Changes to a minibinder against enterochelin esterase

The target was enterochelin esterase from the Terrabacteria group, possibly a single domain of it: MITPMLRPDLWGGLATHAGDALFETCYLLEFPASVRALRDHYNGSFEKFWEDFRSRPAMSKASDMPLINDWCMAACYSTDEDGTVQLPYDTRTGELRPEIWERWLRWDPVRMVPAHAEGLRSLKAIYIDAGNRDQFYLDLGAEAFKRELEKIGVKDIFFELFDGTHSAIEYRYPLSLKYLAERLSPR

The starting binder had this sequence: DLADEIVEVVRELLRNLGINPEKAREKMEELQELAEKFLRENGATEKRVVITTGFFELELSFN

Structure prediction before any mutation:
């Protein structure tokens, strides 16, 4: 969702299928599980997890995915200028690090809408959908993003909460492409 | 049917994401080509489009 906001003059349409939005519902709720995994398997050390993970030929432990997801997001949202990747929680206690978390929130599409209003208003087609039982609550995130678009006067939005989870949603892709094609055609 | 091809390529992409990075890249490129073909065949003339999911972001350019 962020790319059209950053380069609005180059974009005609946006489609999102269960895109990450409303970070306090799609990210924040996952952190306690990550901290427990670090405590139980790595003595509270992300560095020990990273060493163990890189030493294995595959992602072979159940806790690997949440921790890798945390790191990937932190690399995107909260890397310092010197290259240090910051996590938004204390790896030993699970306490939120509010100065780091605020840096993540700056990238939340819900919060970025007002600052990018002109670019978003210029889009000819906006398609938003999410599963109504999405495990990361991206139905709630999709609704929040739509509300922010409506606040800046963007009303022509395709929006659907379909019957589904976060998984097995690939059948939705032709639907967004069809919508985009119809809206981006000169006819 | 192009729509069916797109669904299958997305399915393969998701199956390999985080497991086989080389295969995932191959499927991402294939998805880009199929989606651009779909948009062109249906008369789209816009410069750039982005499709975003919780799994990946696909940028299309077809002008």
């Amino acid at each position: 969702m962020i790319t059209p906001m950053l380069r609005p003059d180059l974009w005609g349409g946006l489609a999102t299928h269960a895109g990450d939005a409303l970070f306090e519902t799609c990210y924040l709720l996952e952190f306690p599980a990550s901290v427990r995994a670090l405590r139980d398997h790595y003595n509270g050390s992300f560095e020990k997890f990273w060493e163990d993970f890189r030493s294995r030929p595959a992602m072979s432990k159940a806790s690997d995915m949440p921790l890798i997801n945390d790191w990937c997001m932190a690399a995107c949202y909260s890397t310092d200028e010197d290259g240090t990747v910051q996590l938004p929680y204390d790896t030993r206690t699970g306490e939120l690090r509010p100065e780091i978390w605020e840096r993540w929130l700056r990238w939340d599409p819900v919060r970025m809408v007002p600052a990018h209003a002109e670019g978003l208003r210029s889009l000819k087609a906006i398609y938003i959908d999410a599963g109504n039982r999405d495990q990361f609550y991206l139905d709630l995130g999709a609704e929040a993003f739509k509300r922010e678009l409506e606040k800046i006067g963007v009303k022509d939005i395709f929006f659907e909460l379909f019957d589904g989870t976060h998984s097995a949603i690939e059948y939705r892709y032709p639907l967004s492409l069809k919508y985009l094609a119809e809206r981006l055609s000169p006819r | 049917d192009l729509a069916d091809e797109i669904v299958e390529v997305v399915r393969e992409l998701l199956r390999n994401l985080g497991i086989n990075p080389e295969k995932a890249r191959e499927k991402m490129e294939e998805l880009q080509e199929l989606a651009e073909k779909f948009l062109r065949e249906n008369g789209a003339t816009e410069k750039r489009v982005v499709i975003t999911t919780g799994f990946f972001e696909l940028e299309l350019s077809f002008n």

All structures and outcomes described here were predicted computationally and, though plausible, have not been checked by experiment.

The first variant was L39I+N42D, in the binder's second helix. Leu39 had rested against target Leu177, Leu180 and Ala181, and Asn42 had made a backbone hydrogen bond to target Ser185. The variant ranked worse, so the starting sequence remained the working design. The binder could not be placed reliably, leaving no new contacts to inspect. A poorer fit of the β-branched isoleucine or the added charge could have been responsible.

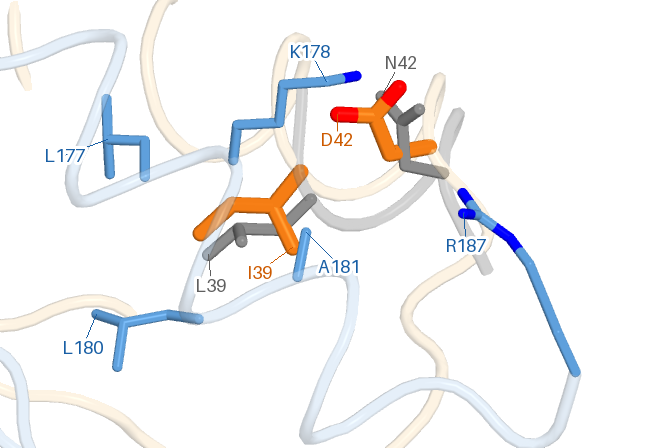
L39I+N42D near target Leu177, Leu180 and Ala181, with old side chains gray, new ones orange and target residues blue. These views use one predicted model apiece and draw its polar contacts as dashes; the text goes by what most predictions agree on, which may be fewer bonds.

V10I+I51R altered the binder's first helix and first strand. Val10 had touched target Glu170 and Tyr173, and Ile51 target Ala15, Tyr173 and Leu177. The modelled interface deteriorated, and both changes were dropped. The binder's position was again uncertain. Putting a charged arginine into a hydrophobic patch seemed the likelier cause, although neither change was tested alone.

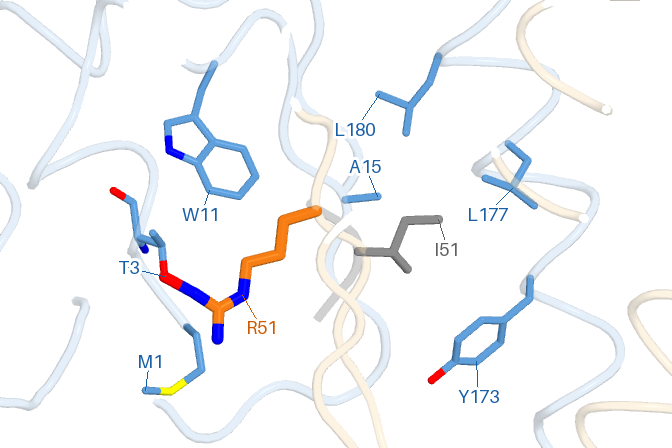
I51R with target Ala15, Tyr173, Leu177 and Leu180.

G18F replaced a first-helix glycine that had only grazed target Met59. This variant ranked better and became the working design. Phe18 lay against target Met59, Met65, Ile68 and Cys72. Binder Ile19 also gained contact with target Ala58 and Met59, and binder Ile51 with target Leu180, while binder Thr53 left target Tyr173. The ring probably covered a hydrophobic surface that glycine could not reach.

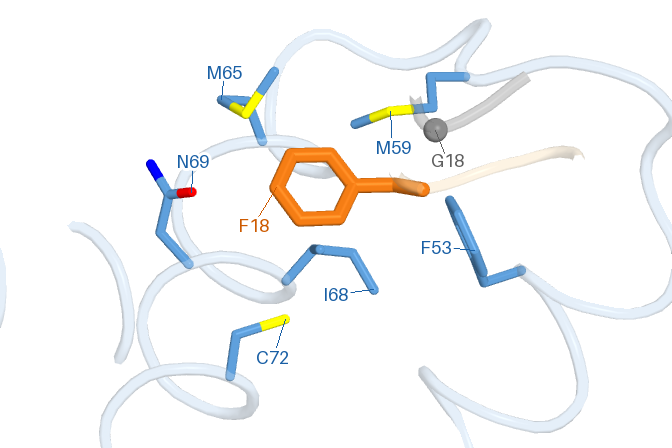
G18F with target Met59, Met65, Ile68 and Cys72.

E57K reversed a charge in the binder's second strand, where Glu57 had hydrogen-bonded to target Thr3 and the backbone of target Met1 and Ile2. The ranking hardly moved, and the change was not kept. Lysine retained only the bond to Thr3, suggesting that the bonds to the target's N-terminal backbone contributed little.

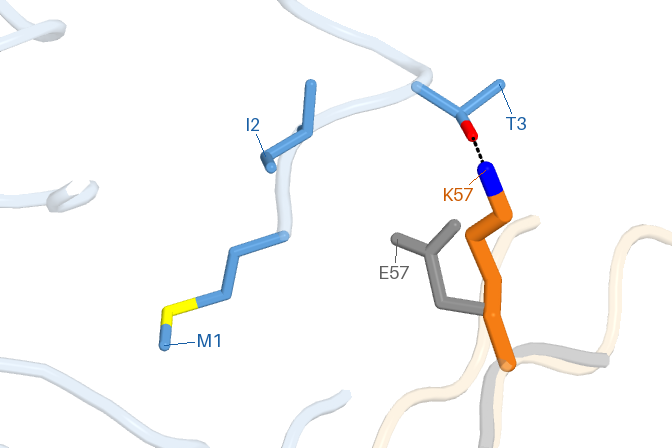
E57K beside target Met1, Ile2 and Thr3.

E46Y changed a binder loop residue that had touched target Leu184 and formed a salt bridge with target Lys124. It ranked about the same, so the working design kept Glu46. Tyrosine held on to Leu184 but lost Lys124, while binder Phe55 picked up target Met65. The salt bridge appeared dispensable.

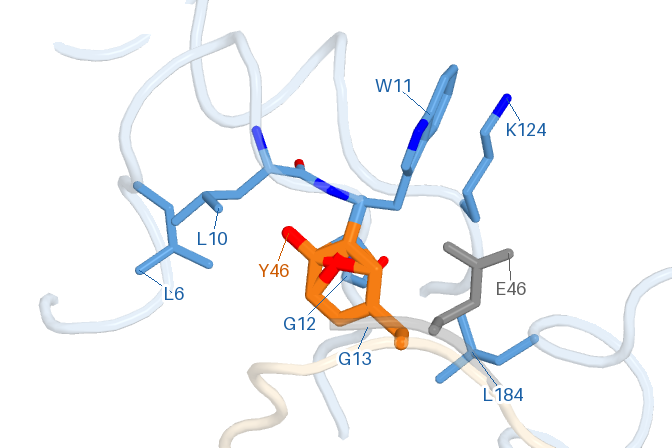
E46Y near target Trp11, Lys124 and Leu184.

I19V shortened a first-helix side chain that had leaned on target Ala58 and Met59. The modelled interface was no better or worse to speak of, and Ile19 stayed. Valine reached the same residues, so the extra carbon of isoleucine was probably unimportant.

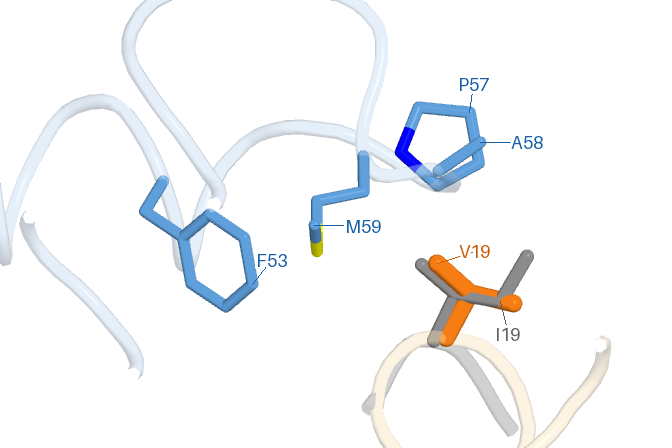
I19V beside target Ala58 and Met59.

E57Q put a neutral amide in place of the binder glutamate that had bonded to target Met1, Ile2 and Thr3. The variant ranked roughly level with the working design and was set aside. Gln57 only brushed target Thr3 and Arg7. Binder Glu46 lost target Lys124 and Leu184, and binder Lys47 approached both, bringing like charges together. As with E57K, position 57 seemed to carry little of the interface.

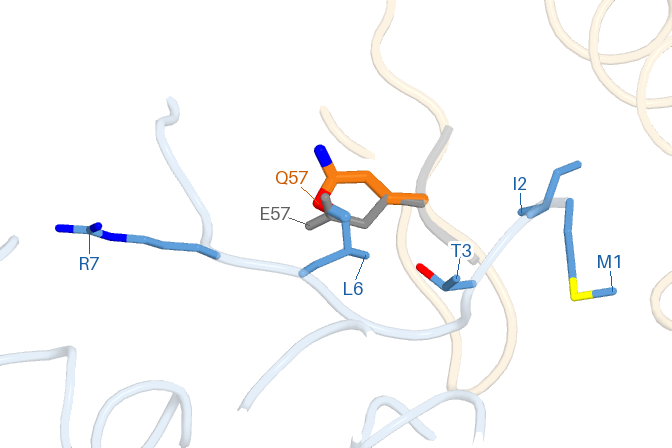
E57Q with target Met1, Ile2, Thr3 and Arg7.

G54N added a side chain to a binder loop residue whose backbone had paired with that of target Ala18. The ranking was essentially unchanged, and Gly54 was retained. Asparagine preserved the pairing, touched target Asp20 and His166, and hydrogen-bonded to the latter. These polar contacts may only have repaid the cost of displacing water.

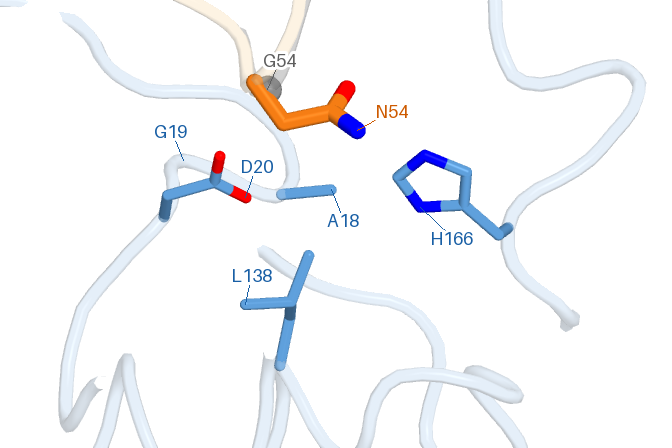
G54N near target Ala18, Asp20 and His166.

V7A+I19L combined changes in the binder's first helix. Val7 had sat against target Glu170, Tyr171 and Pro174, and Ile19 against target Ala58 and Met59. The pair ranked worse and was discarded. Leu19 kept the same partners, whereas Ala7 scarcely reached those of valine, although binder Ile6 gained target Pro174. Lost packing at position 7 was the likelier explanation, but the variant did not isolate it.

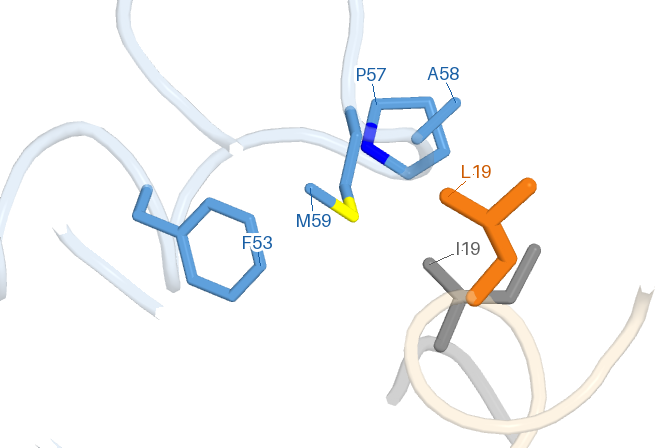
I19L beside target Ala58 and Met59.

F18W enlarged the binder ring that had covered target Met59, Met65, Ile68 and Cys72. The modelled interface held about steady, and Phe18 remained. Tryptophan kept these partners except Met65, and neighbouring contacts shifted, with binder Ile19 losing target Met59. The patch apparently accepted either aromatic residue without rewarding extra bulk.

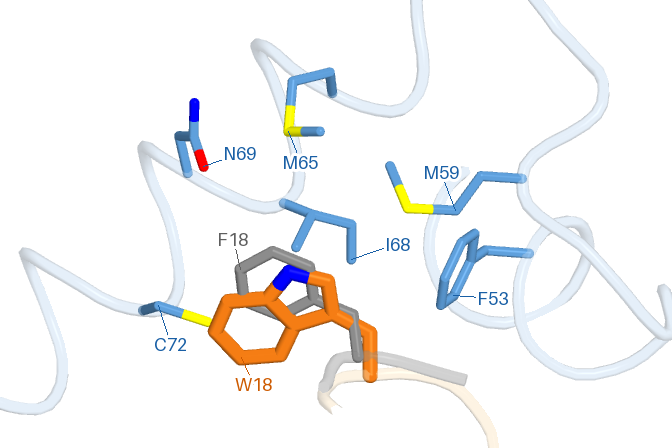
F18W with target Met59, Met65, Ile68 and Cys72.

A3E introduced a charge near the start of the binder's first helix, where alanine had touched target Pro174. The modelled interface improved, and Glu3 joined Phe18 in the working design. Glutamate kept the proline contact and formed a salt bridge with target Lys178. Adding a charge pair without giving up packing probably accounted for the gain.

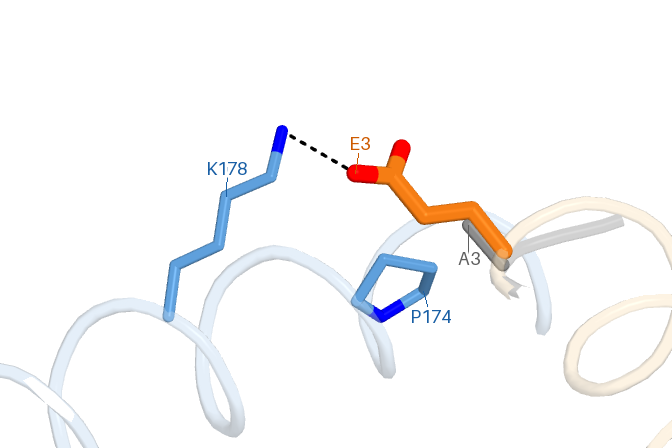
A3E beside target Pro174 and Lys178.

F38Q+T52D involved the binder's second helix and first strand. Phe38 had lain against target Leu177 and Lys178, while Thr52 had touched target Thr16 and paired with the backbone of target Ala15 and His17. This variant ranked far worse and was rejected. Asp52 kept the pairing, hydrogen-bonded to Thr16 and reached target Met1, but Gln38 made only marginal contact. Binder Glu3 lost its salt bridge, and binder Ile51 lost target Leu180. The Phe38 ring may have both covered Leu177 and positioned Lys178, though aspartate, which suits strands poorly, could have shared the blame.

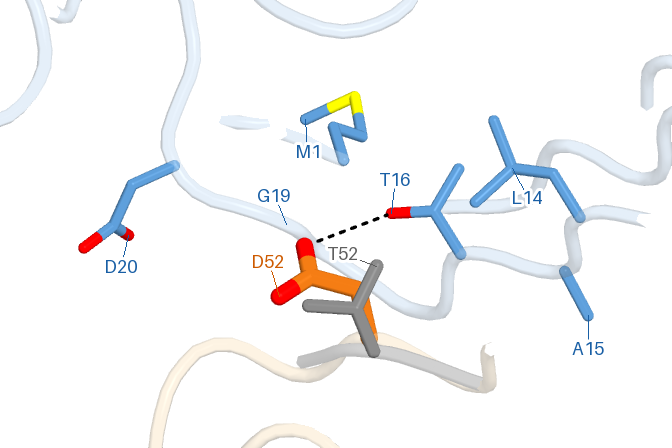
T52D with target Met1, Ala15 and Thr16.

T52K+F55E replaced the same binder threonine, which lay along target Ala15, Thr16 and His17, and a loop phenylalanine that had only skimmed target Asn69 and His166. It ranked better, and both changes entered the working design. Lys52 kept the backbone pairing without touching Thr16, and Glu55 hydrogen-bonded to His166. Binder Val49 and Ile51 lost target Leu180, and Ile51 also lost target Ala15. The new bond or the removal of a little-used hydrophobic ring may have helped, but the contacts did not clearly explain the gain.

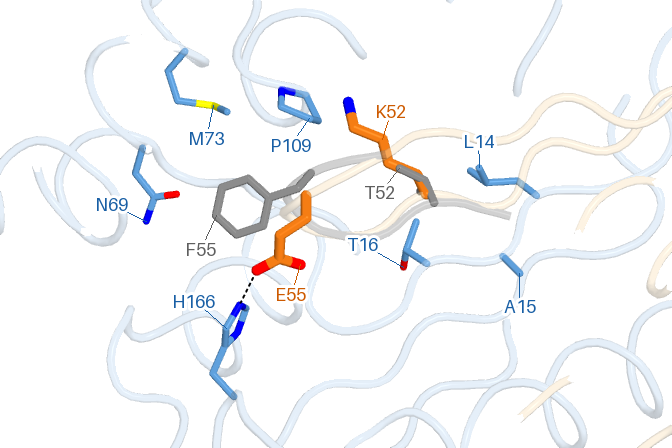
T52K+F55E with target Ala15, Thr16, Asn69 and His166.

E55S exchanged the binder glutamate that had bonded to target His166 for a small neutral residue. The modelled interface improved, and Ser55 was carried forward. It touched target Met73 and made a backbone hydrogen bond to target Asp20. Binder Ile51 regained target Ala15 and Leu180, and binder Lys52 met target Thr16. Meanwhile binder Phe18 lost target Met59, and binder Thr53 and Phe56 no longer rested against target Tyr173. Less bulk and charge near the acidic Asp20 plausibly let the loop and strand settle.

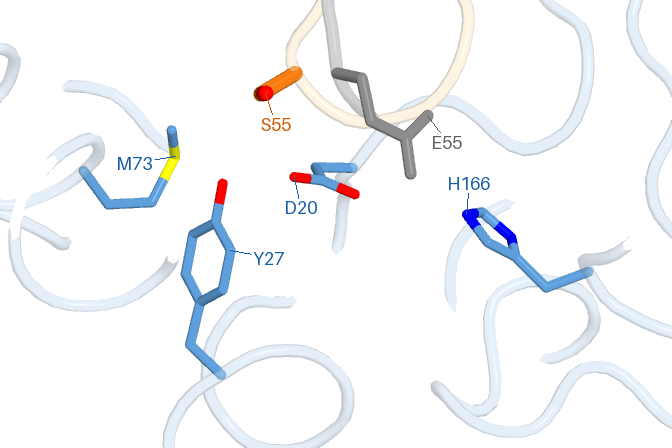
E55S near target Asp20, Met73 and His166.

E3F+E59M made two acidic binder positions hydrophobic. Glu3 had touched target Pro174 and paired with target Lys178, and Glu59, in the second strand, had contacted target Trp11. The variant ranked worse, leaving the working design as it was. Phe3 touched Pro174 and Lys178 but could not form the salt bridge, and the binder's new Met59 found no lasting partner. Either loss could have caused the decline.

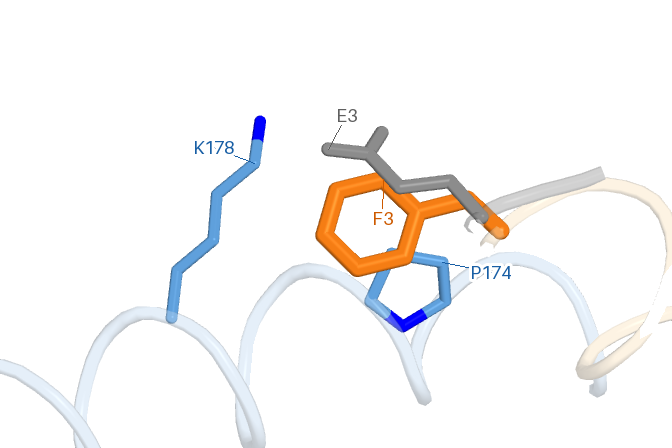
E3F beside target Pro174 and Lys178.

The best design carried A3E+G18F+T52K+F55S, ranked far better than the start and had a confidently predicted interface: DLEDEIVEVVRELLRNLFINPEKAREKMEELQELAEKFLRENGATEKRVVIKTGSFELELSFN

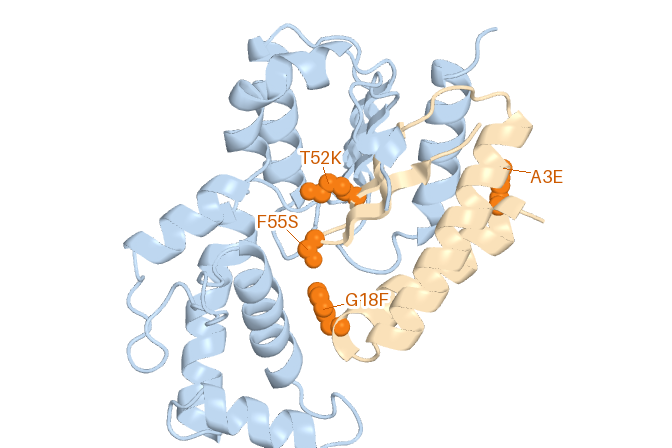
The final complex, with the target pale blue, the binder pale orange and side chains that differ from the start as orange spheres.

Overall, the predictions favored a binder that covered the target helix around Tyr173, Pro174, Leu177 and Leu180 with hydrophobic side chains, here Val7, Val10, Phe38, Leu39 and Ile51. Variants that shrank, reshaped or added polarity to these all ranked worse, although each carried another change too. Two additions helped on their own: an aromatic residue at binder position 18, against target Ile68 and Cys72, and a glutamate at position 3, within reach of target Lys178.

The favored design also kept backbone pairing between binder residues 48 to 54 and the target stretch from Gly12 to Asp20. Lysine at binder position 52 was compatible with this pairing, and a small neutral serine suited position 55 better than glutamate. The changes tried singly at binder positions 19, 46, 54 and 57 made little difference. The predictions argued mainly against putting charge into the hydrophobic patch, thinning the packing at positions 7 and 38, and giving up the salt bridge to target Lys178.